User: The target is dihydrofolate reductase: MNLIVAVDKNWGIGKNNKLLASIPSDMKFFRETTTGKVIVMGRKTLESFPGGQPLKNRVNIVLTRDKKYTVKGAEVFHSAEDVLEALKQYATEDIYVIGGESVYRQFLPHCSLAHVTKIDHAYEADTYFPNLDEMPDWELTGISEEQTCFNLEFVFARYERKGQ

The starting antibody Fv, numbered sequentially along each chain, is: VH: QVQLQQPGAEVVKPGASVRLSCKASGYSITSHFFNWVKQRPGQGLEWIGNIYPFNGAANHNEKFKSKATLTADTSSSTAYMQLSSLTSDDSAVYYCARDIGWFFLIEYWGQGTTLTVSS VL: DVQMTQSPASLSVSVGETVTITCRASENIGDDLAWYQQKQGKSPQLLVYATDYLLAGVPSRFSGSGSGTQYSLKINSLQSEDFGSYYCQHDDNGRTTFGSGTKLEIK

A model of the two together, with the target as the first chain:
């Protein structure tokens, strides 16, 4: 399956349970890439969507330890094993892990392609994504030209897992 | 809870400058953009511009680039818009508003400041 | 620069009628179109995004449609609380454009 993540220079992804930055063109990339697909996320990520509701035109899958949590239009699970079982009905190339931190860490071993937005800045962060450049089973296979949005410089990078 | 607080009204003389404020609460202001929107009486919405408080980067509707200056003070969680060389055309309601990050939709609006430019 | 022109500019209608408001973009904007409602004396409120996706709590009598350069907001069986002004909106990488606006008035 695939994942999408934005990282700073130090592979930071968040501070105090919030994103480090909000980049319009990165959000457009996310929207276009996941349309018609399956997205796997934590509860806080879904709650950050417009109106706090599941996104249109894709399957919304939520992993949360809160057994009382429900949301109309999403499938809610309470363990990674239950999510993986439910995901068997979908083509693996159509599945996207979109965060947050706990969801990334639980599902990264099952991912073979990563879309990584690399922000050319070092934020103060308290949550991190594993540095794929230091992982021997991952390879940088594509990189965009430099992008600029509101004086933030970044690139769209593609990483792929070397076999299994 | 995201809240944006604006003064209700400002009255100024033609040719002067004014600085409108927007105080945010319920989130970290460095994680989103402040948007400013103008609406003259009985008229439509005009996007003036936005500012990213983290680094002070601003983007303007070209019509307002020389009229409006956007700043932010992260220590007070407040965005500012200074309007210069005021004329009667600048009499309007000015909204500050915040995007939600996703799709860059403006979902949170201040109540607006009514600016009256009067001799 | 994307320009967005709404029609009609104003419309006098009665409760229970069906209304269609249109928004024309100067270039292809894909599905990046939202609709806002502004009631008299209030701030605008988001109703629809991604052309046709209603926010939770928005009545199902509202529907969005369109593609390319032509978009519509339809209100079936208009209610008294639906009077006010409507704006389409497009965001292009943090640059926002609002449509010219449509004012719905009671007949």
């Amino acid at each position: 399956m695939n994942l999408i993540v934005a990282v700073d220079k130090n592979w930071g992804i968040g501070k105090n349970n919030k994103l480090l930055a909000s980049i319009p063109s990165d959000m457009k990339f996310f929207r276009e890439t996941t349309t018609g697909k399956v997205i796997v996320m934590g509860r806080k990520t879904l709650e950050s969507f417009p109106g706090g509701q599941p996104l249109k035109n894709r399957v919304n899958i939520v992993l949360t330890r809160d057994k009382k949590y429900t949301v109309k239009g999403a499938e809610v699970f309470h363990s990674a094993e239950d999510v993986l079982e439910a995901l068997k009905q979908y083509a693996t190339e159509d599945i996207y892990v979109i965060g947050g931190e706990s969801v990334y860490r639980q599902f990264l071993p099952h991912c073979s392609l990563a879309h990584v937005t690399k922000i050319d800045h070092a934020y103060e962060a308290d949550t991190y994504f594993p540095n794929l450049d230091e992982m021997p089973d991952w390879e940088l296979t594509g990189i965009s030209e430099e992008q600029t949005c509101f004086n933030l410089e970044f690139v769209f990078a593609r990483y792929e897992r070397k076999g299994q | 809870q995201v809240q944006l607080q604006q003064p209700g009204a400002e009255v100024v003389k033609p040719g002067a400058s004014v600085r409108l404020s927007c105080k945010a609460s319920g989130y970290s202001i460095t994680s989103h953009f402040f948007n400013w929107v103008k609406q003259r009486p009985g008229q439509g919405l005009e996007w003036i511009g936005n500012i990213y408080p983290f680094n002070g980067a601003a983007n303007h509707n070209e019509k307002f680039k020389s009229k409006a200056t956007l700043t932010a003070d992260t220590s007070s969680s407040t965005a500012y818009m200074q309007l210069s060389s005021l004329t009667s055309d600048d009499s309007a309601v000015y909204y500050c508003a915040r995007d939600i990050g996703w799709f860059f939709l403006i979902e949170y609006w201040g109540q607006g400041t009514t600016l009256t430019v009067s001799s | 620069d994307v320009q967005m022109t709404q029609s009609p500019a104003s419309l006098s209608v009665s409760v229970g009628e069906t209304v269609t408001i249109t928004c024309r973009a100067s270039e292809n904007i894909g599905d990046d179109l939202a609709w806002y409602q502004q009631k008299q004396g209030k701030s605008p409120q988001l109703l629809v995004y991604a052309t046709d996706y209603l926010l939770a709590g928005v009545p199902s009598r509202f529907s969005g449609s369109g593609s390319g350069t032509q978009y519509s907001l339809k209100i079936n069986s208009l209610q008294s609380e639906d009077f006010g002004s409507y704006y389409c909106q497009h965001d292009d990488n943090g640059r926002t454009t609002f449509g010219s606006g449509t004012k719905l008035e009671i007949k």

Advisor: All structures and outcomes here come from computed predictions, not from measurements.

User: Heavy-chain Phe33 packs against the target's Pro24 and Phe150. Is the F33I mutant predicted to bind more tightly than the starting design?

Advisor: Yes, more tightly, so it becomes the incumbent. Ile33 keeps only the Phe150 contact, while the backbone of light-chain Asp52 gains a hydrogen bond to the target's Lys56. A smaller hydrophobic side chain may let the antibody settle better.

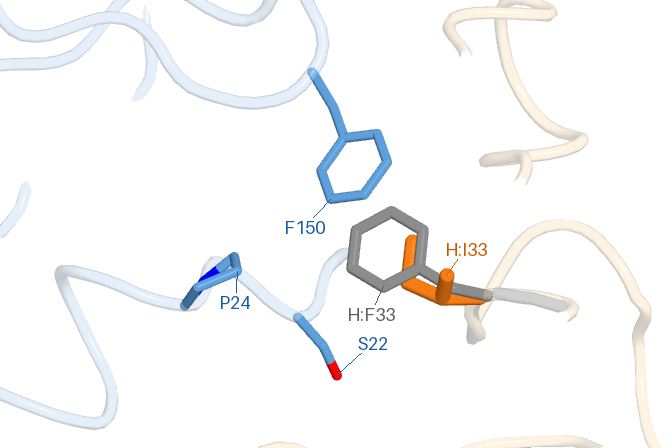
Heavy-chain F33I beside Ser22, Pro24 and Phe150, with the old side chain gray, the new one orange and target residues blue. Throughout, dashed lines are the polar contacts of just the one model drawn; the text counts only contacts that most of the models share.

User: Heavy-chain Asn59 grazes the target's Phe150, and heavy-chain Glu107 grazes Pro50 and Gly51. Are N59K and E107I together likely to strengthen binding?

Advisor: No, they probably weaken it greatly. The mutant has no reliable modelled pose. Such faint contacts do not explain this, though both mutations make the antibody more positive, which may suit this target poorly.

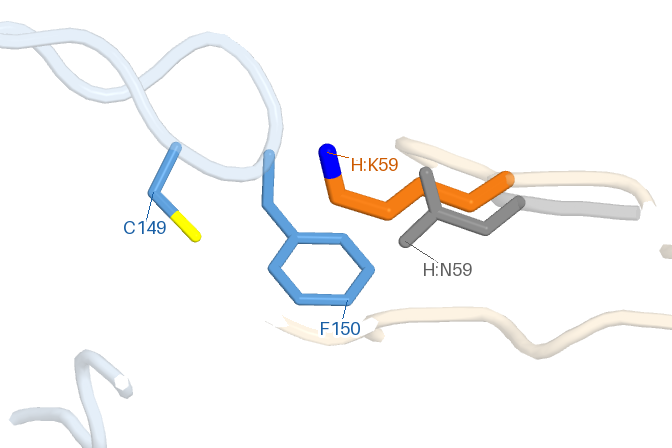
Heavy-chain N59K near the target's Cys149 and Phe150.

User: Heavy-chain Ser31 brushes the target's Leu19 and Ser22, and heavy-chain Leu105 rests on Pro50. Do S31G and L105M improve predicted binding?

Advisor: No, it is on a par. Gly31 still brushes Ser22, but Met105 finds no stable contact. Heavy-chain Ile33 now reaches the target's Pro24, which may help offset the loss.

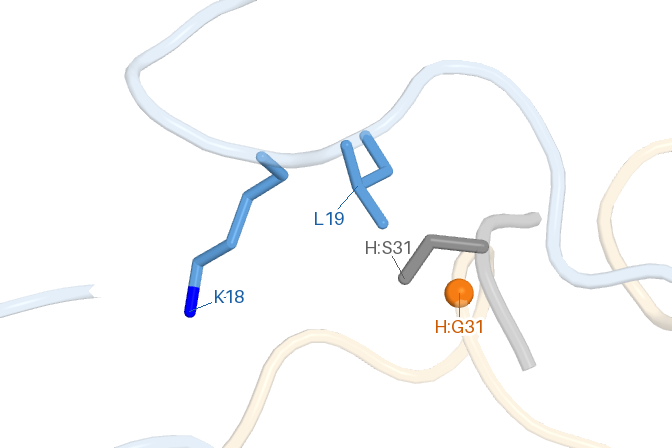
Heavy-chain S31G near the target's Lys18 and Leu19.

User: Heavy-chain Phe103 lies against the target's Arg31, Pro50 and Leu55, while light-chain Leu55 skims Gln53. Does heavy-chain F103R with light-chain L55I bind more tightly in the model?

Advisor: No, just as tightly. Arg103 packs against the target's Met27, Lys28 and Arg31, bringing like charges together. Light-chain Ile55 meets Pro50 and Gly51, and that packing may compensate for the repulsion.

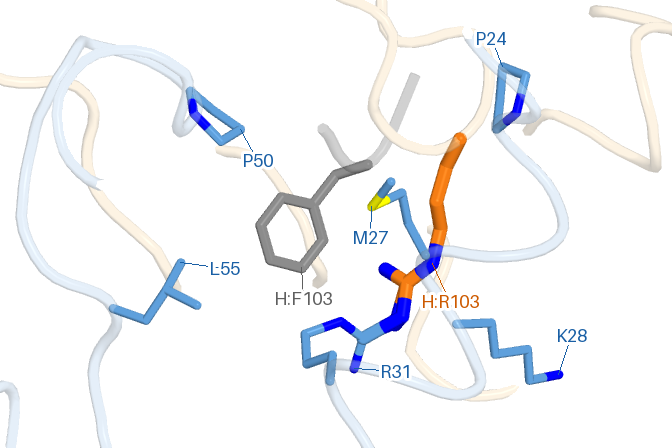
Heavy-chain F103R among the target's Met27, Lys28, Arg31, Pro50 and Leu55.

User: Heavy-chain Tyr52 contacts the target's Phe150 and Leu152, and heavy-chain Asn55 hydrogen-bonds to the Phe150 backbone. Are Y52T and N55L likely to strengthen binding?

Advisor: No, they probably weaken it sharply, and no dependable pose emerges. Threonine lacks the ring's reach, and leucine's side chain cannot hydrogen-bond. This patch looks like an anchor, though either mutation could be responsible.

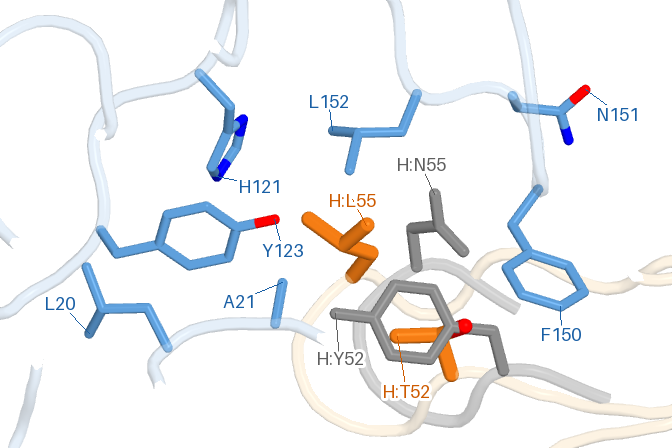
Heavy-chain Y52T and N55L near the target's Tyr123, Phe150, Asn151 and Leu152.

User: The incumbent still has heavy-chain Phe103 against the target's Arg31, Pro50 and Leu55, and the backbone of light-chain Leu54 bonds to Gln53. Do heavy-chain F103T and light-chain L54I improve predicted binding?

Advisor: No, it stays about level. Thr103 packs only against the target's Met27, and Ile54 preserves the backbone bond. Heavy-chain Phe104 shifts toward Cys149 and Phe150. The ring at 103 seems dispensable in this setting.

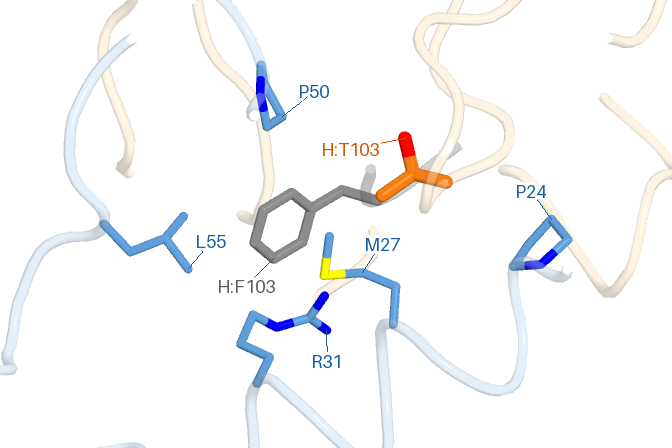
Heavy-chain F103T near the target's Met27, Arg31, Pro50 and Leu55.

User: Next to that Phe103, heavy-chain Trp102 contacts the target's Met27, Phe30, Phe49 and Pro50 and hydrogen-bonds to Ser48. Is the heavy-chain W102Y and F103Y mutant predicted to bind more tightly?

Advisor: Yes, more tightly, and it is the new incumbent. Tyr102 packs against the target's Phe30, Arg31, Pro50 and Leu55, hydrogen-bonds to Arg58, and bonds to Arg31 through its own backbone. Tyr103 rests on Arg31, and light-chain Ala50 gains contact with Lys56. The slimmer ring at 102 may seat the loop better, but the two mutations' effects cannot be separated.

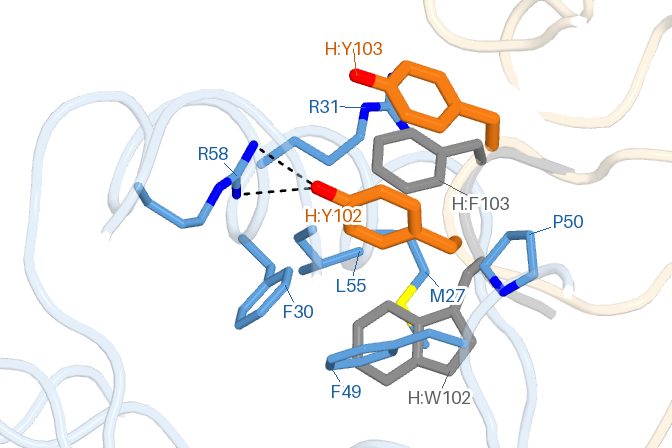
Heavy-chain W102Y and F103Y among the target's Phe30, Arg31, Pro50, Leu55 and Arg58.

User: Heavy-chain Tyr103 lies on the target's Arg31. Light-chain Tyr53 contacts Gln53 and Lys56 and hydrogen-bonds to the Pro54 backbone. Are heavy-chain Y103W and light-chain Y53F likely to strengthen binding?

Advisor: No, they probably weaken it. Phe53 keeps the packing but has no hydroxyl for that bond. Trp103 additionally reaches the target's Leu55, while heavy-chain Tyr102 loses its bond to Arg58. Either the missing hydroxyl or the bulkier ring could be the cost.

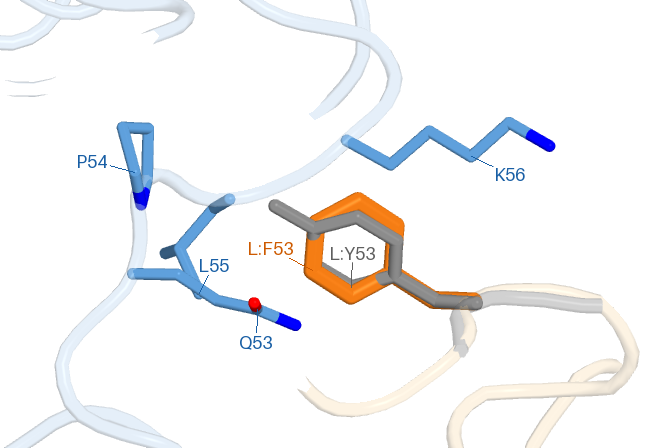
Light-chain Y53F beside the target's Gln53, Pro54, Leu55 and Lys56.

User: Light-chain Ala50 packs against the target's Lys56 and bonds to it through its own backbone. Light-chain Asn93 hydrogen-bonds to the Ser25 backbone. Do A50N and N93S improve predicted binding?

Advisor: No, it declines. Asn50 keeps both Lys56 interactions, but Ser93 only brushes the target's Pro24. Serine is probably too short to reach Ser25, although Asn50 may also contribute.

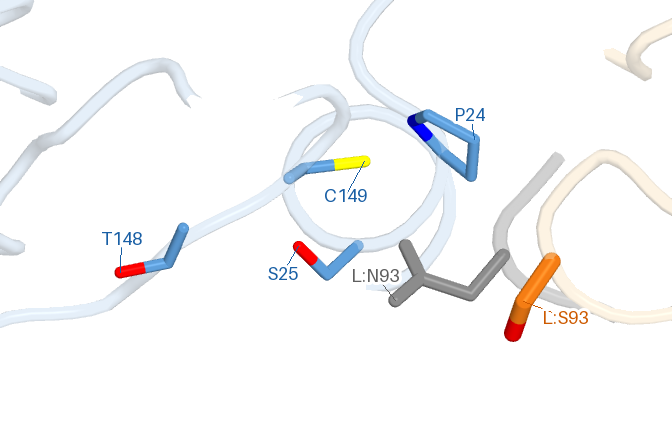
Light-chain N93S near the target's Pro24, Ser25 and Cys149.

User: Heavy-chain Phe54 lies against the target's His121 and Tyr123, and heavy-chain Ile100 against Pro50. Does the F54Q and I100L mutant bind more tightly in the model?

Advisor: No, about as tightly. Gln54 still packs against Tyr123 and hydrogen-bonds to it and to the target's Leu20 backbone, while Leu100 retains Pro50. Polar bonds apparently can stand in for the ring.

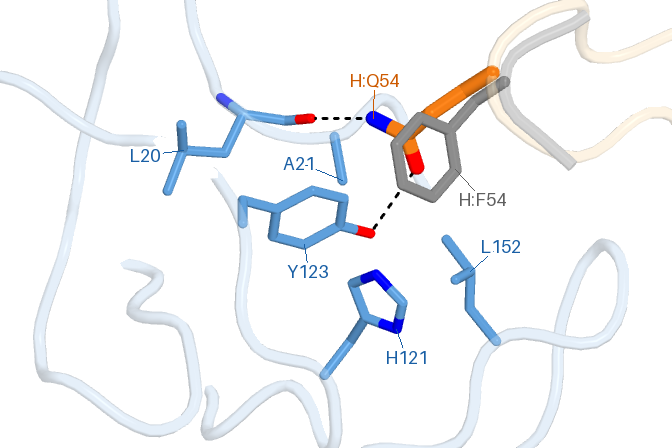
Heavy-chain F54Q near the target's Leu20, His121 and Tyr123.

User: Heavy-chain Ile100 remains on the target's Pro50, and light-chain Leu55 skims Gly51 and Gln53. Are heavy-chain I100T and light-chain L55N likely to strengthen binding?

Advisor: No, they probably weaken it. Thr100 only grazes the target's Ser48 and Pro50, and Asn55 grazes Pro50, Gly51 and Gln53. Proline's nonpolar ring likely prefers hydrophobic neighbors, consistent with the earlier tolerance of leucine and isoleucine at these positions.

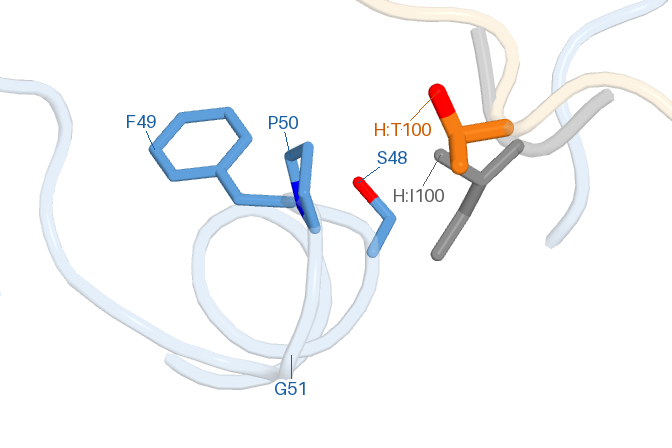
Heavy-chain I100T beside the target's Ser48, Phe49, Pro50 and Gly51.

User: Heavy-chain Tyr103 contacts the target's Arg31, and the backbone of light-chain Ala56 bonds to Gln53. Do heavy-chain Y103F and light-chain A56S improve predicted binding?

Advisor: No, it falls. Both contacts survive, but heavy-chain Tyr102 trades the target's Arg31, Leu55 and Arg58 for Met27 and Phe49. The same shift accompanies the neutral F54Q and I100L mutant, so the contacts leave this decline unexplained.

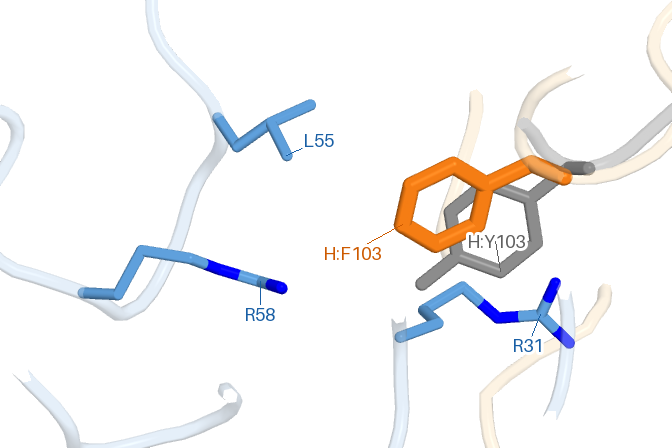
Heavy-chain Y103F near the target's Arg31, Leu55 and Arg58.

User: Heavy-chain Phe54 contacts the target's His121 and Tyr123. Heavy-chain Tyr102 packs against Phe30, Arg31, Pro50 and Leu55 and hydrogen-bonds to Arg31 and Arg58. Is the F54V and Y102P mutant predicted to bind more tightly?

Advisor: Yes, more tightly, making it the incumbent. Val54 keeps both contacts. Pro102 nestles against Phe30, Arg31, Phe49 and Leu55, retaining its backbone bond to Arg31 but losing Arg58. Heavy-chain Ser31 and Asp99 gain hydrogen bonds to the target's Ser22, and heavy-chain Tyr52 gains one to Tyr123. Smaller side chains may allow a closer fit, and proline may stiffen the loop, but neither mutation is tested alone.

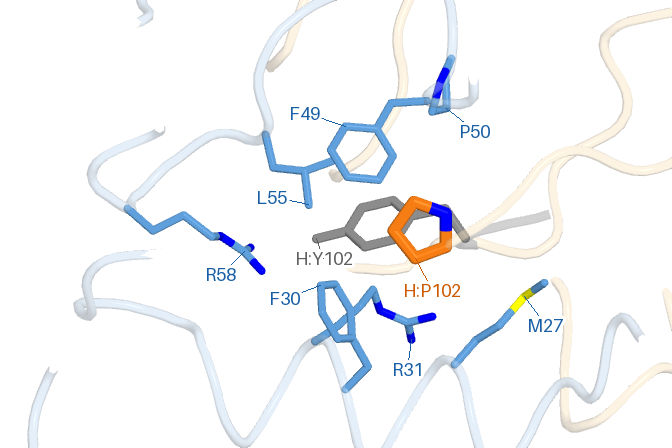
Heavy-chain Y102P among the target's Phe30, Arg31, Phe49, Leu55 and Arg58.

User: Light-chain Arg95 has no lasting contact with the target. Is R95L likely to strengthen binding?

Advisor: No, it is probably neutral, so the incumbent stays. Leu95 makes no stable contact either, which likely explains why removing the charge matters little.

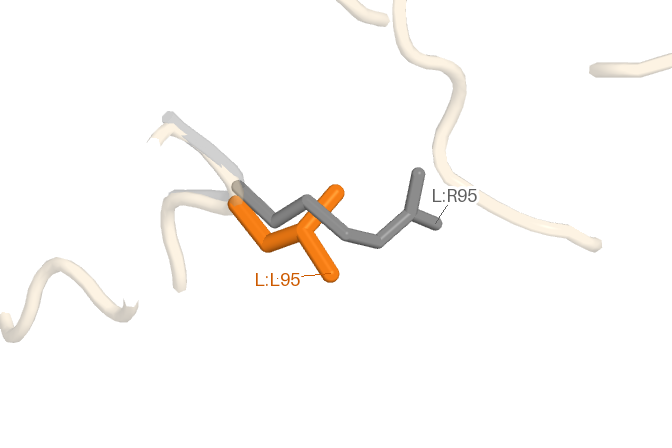
Light-chain R95L, with no target residue close enough to be drawn.

User: Which design is best overall, and what does this target want?

Advisor: The best carries heavy-chain F33I, F54V, W102P and F103Y. It has a confidently modelled interface and is predicted to bind far better than the starting design: VH: QVQLQQPGAEVVKPGASVRLSCKASGYSITSHIFNWVKQRPGQGLEWIGNIYPVNGAANHNEKFKSKATLTADTSSSTAYMQLSSLTSDDSAVYYCARDIGPYFLIEYWGQGTTLTVSS VL: DVQMTQSPASLSVSVGETVTITCRASENIGDDLAWYQQKQGKSPQLLVYATDYLLAGVPSRFSGSGSGTQYSLKINSLQSEDFGSYYCQHDDNGRTTFGSGTKLEIK

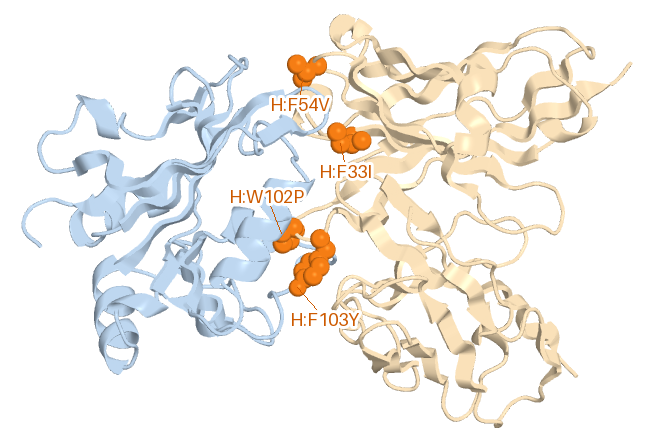
The final complex, with the target pale blue, the antibody pale orange and side chains that differ from the start as orange spheres.

The predictions favor compact hydrophobic side chains at heavy-chain 33, against the target's Phe150, at 54, against His121 and Tyr123, and at 102, against Phe30, Arg31, Phe49 and Leu55. They favor keeping heavy-chain Tyr52 and Asn55 around Phe150, Tyr103 on Arg31, and aliphatic residues at heavy-chain 100 and light-chain 55 beside Pro50.

Light-chain Tyr53 and Asn93 supply hydrogen bonds to the target's backbone, while light-chain Asp32 and Asp52 form salt bridges with its Arg31 and Lys56.

The predictions argue against stripping those backbone-binding groups, placing polar residues beside Pro50, or combining heavy-chain N59K with E107I. These warnings come from paired mutations, so each position's share remains uncertain.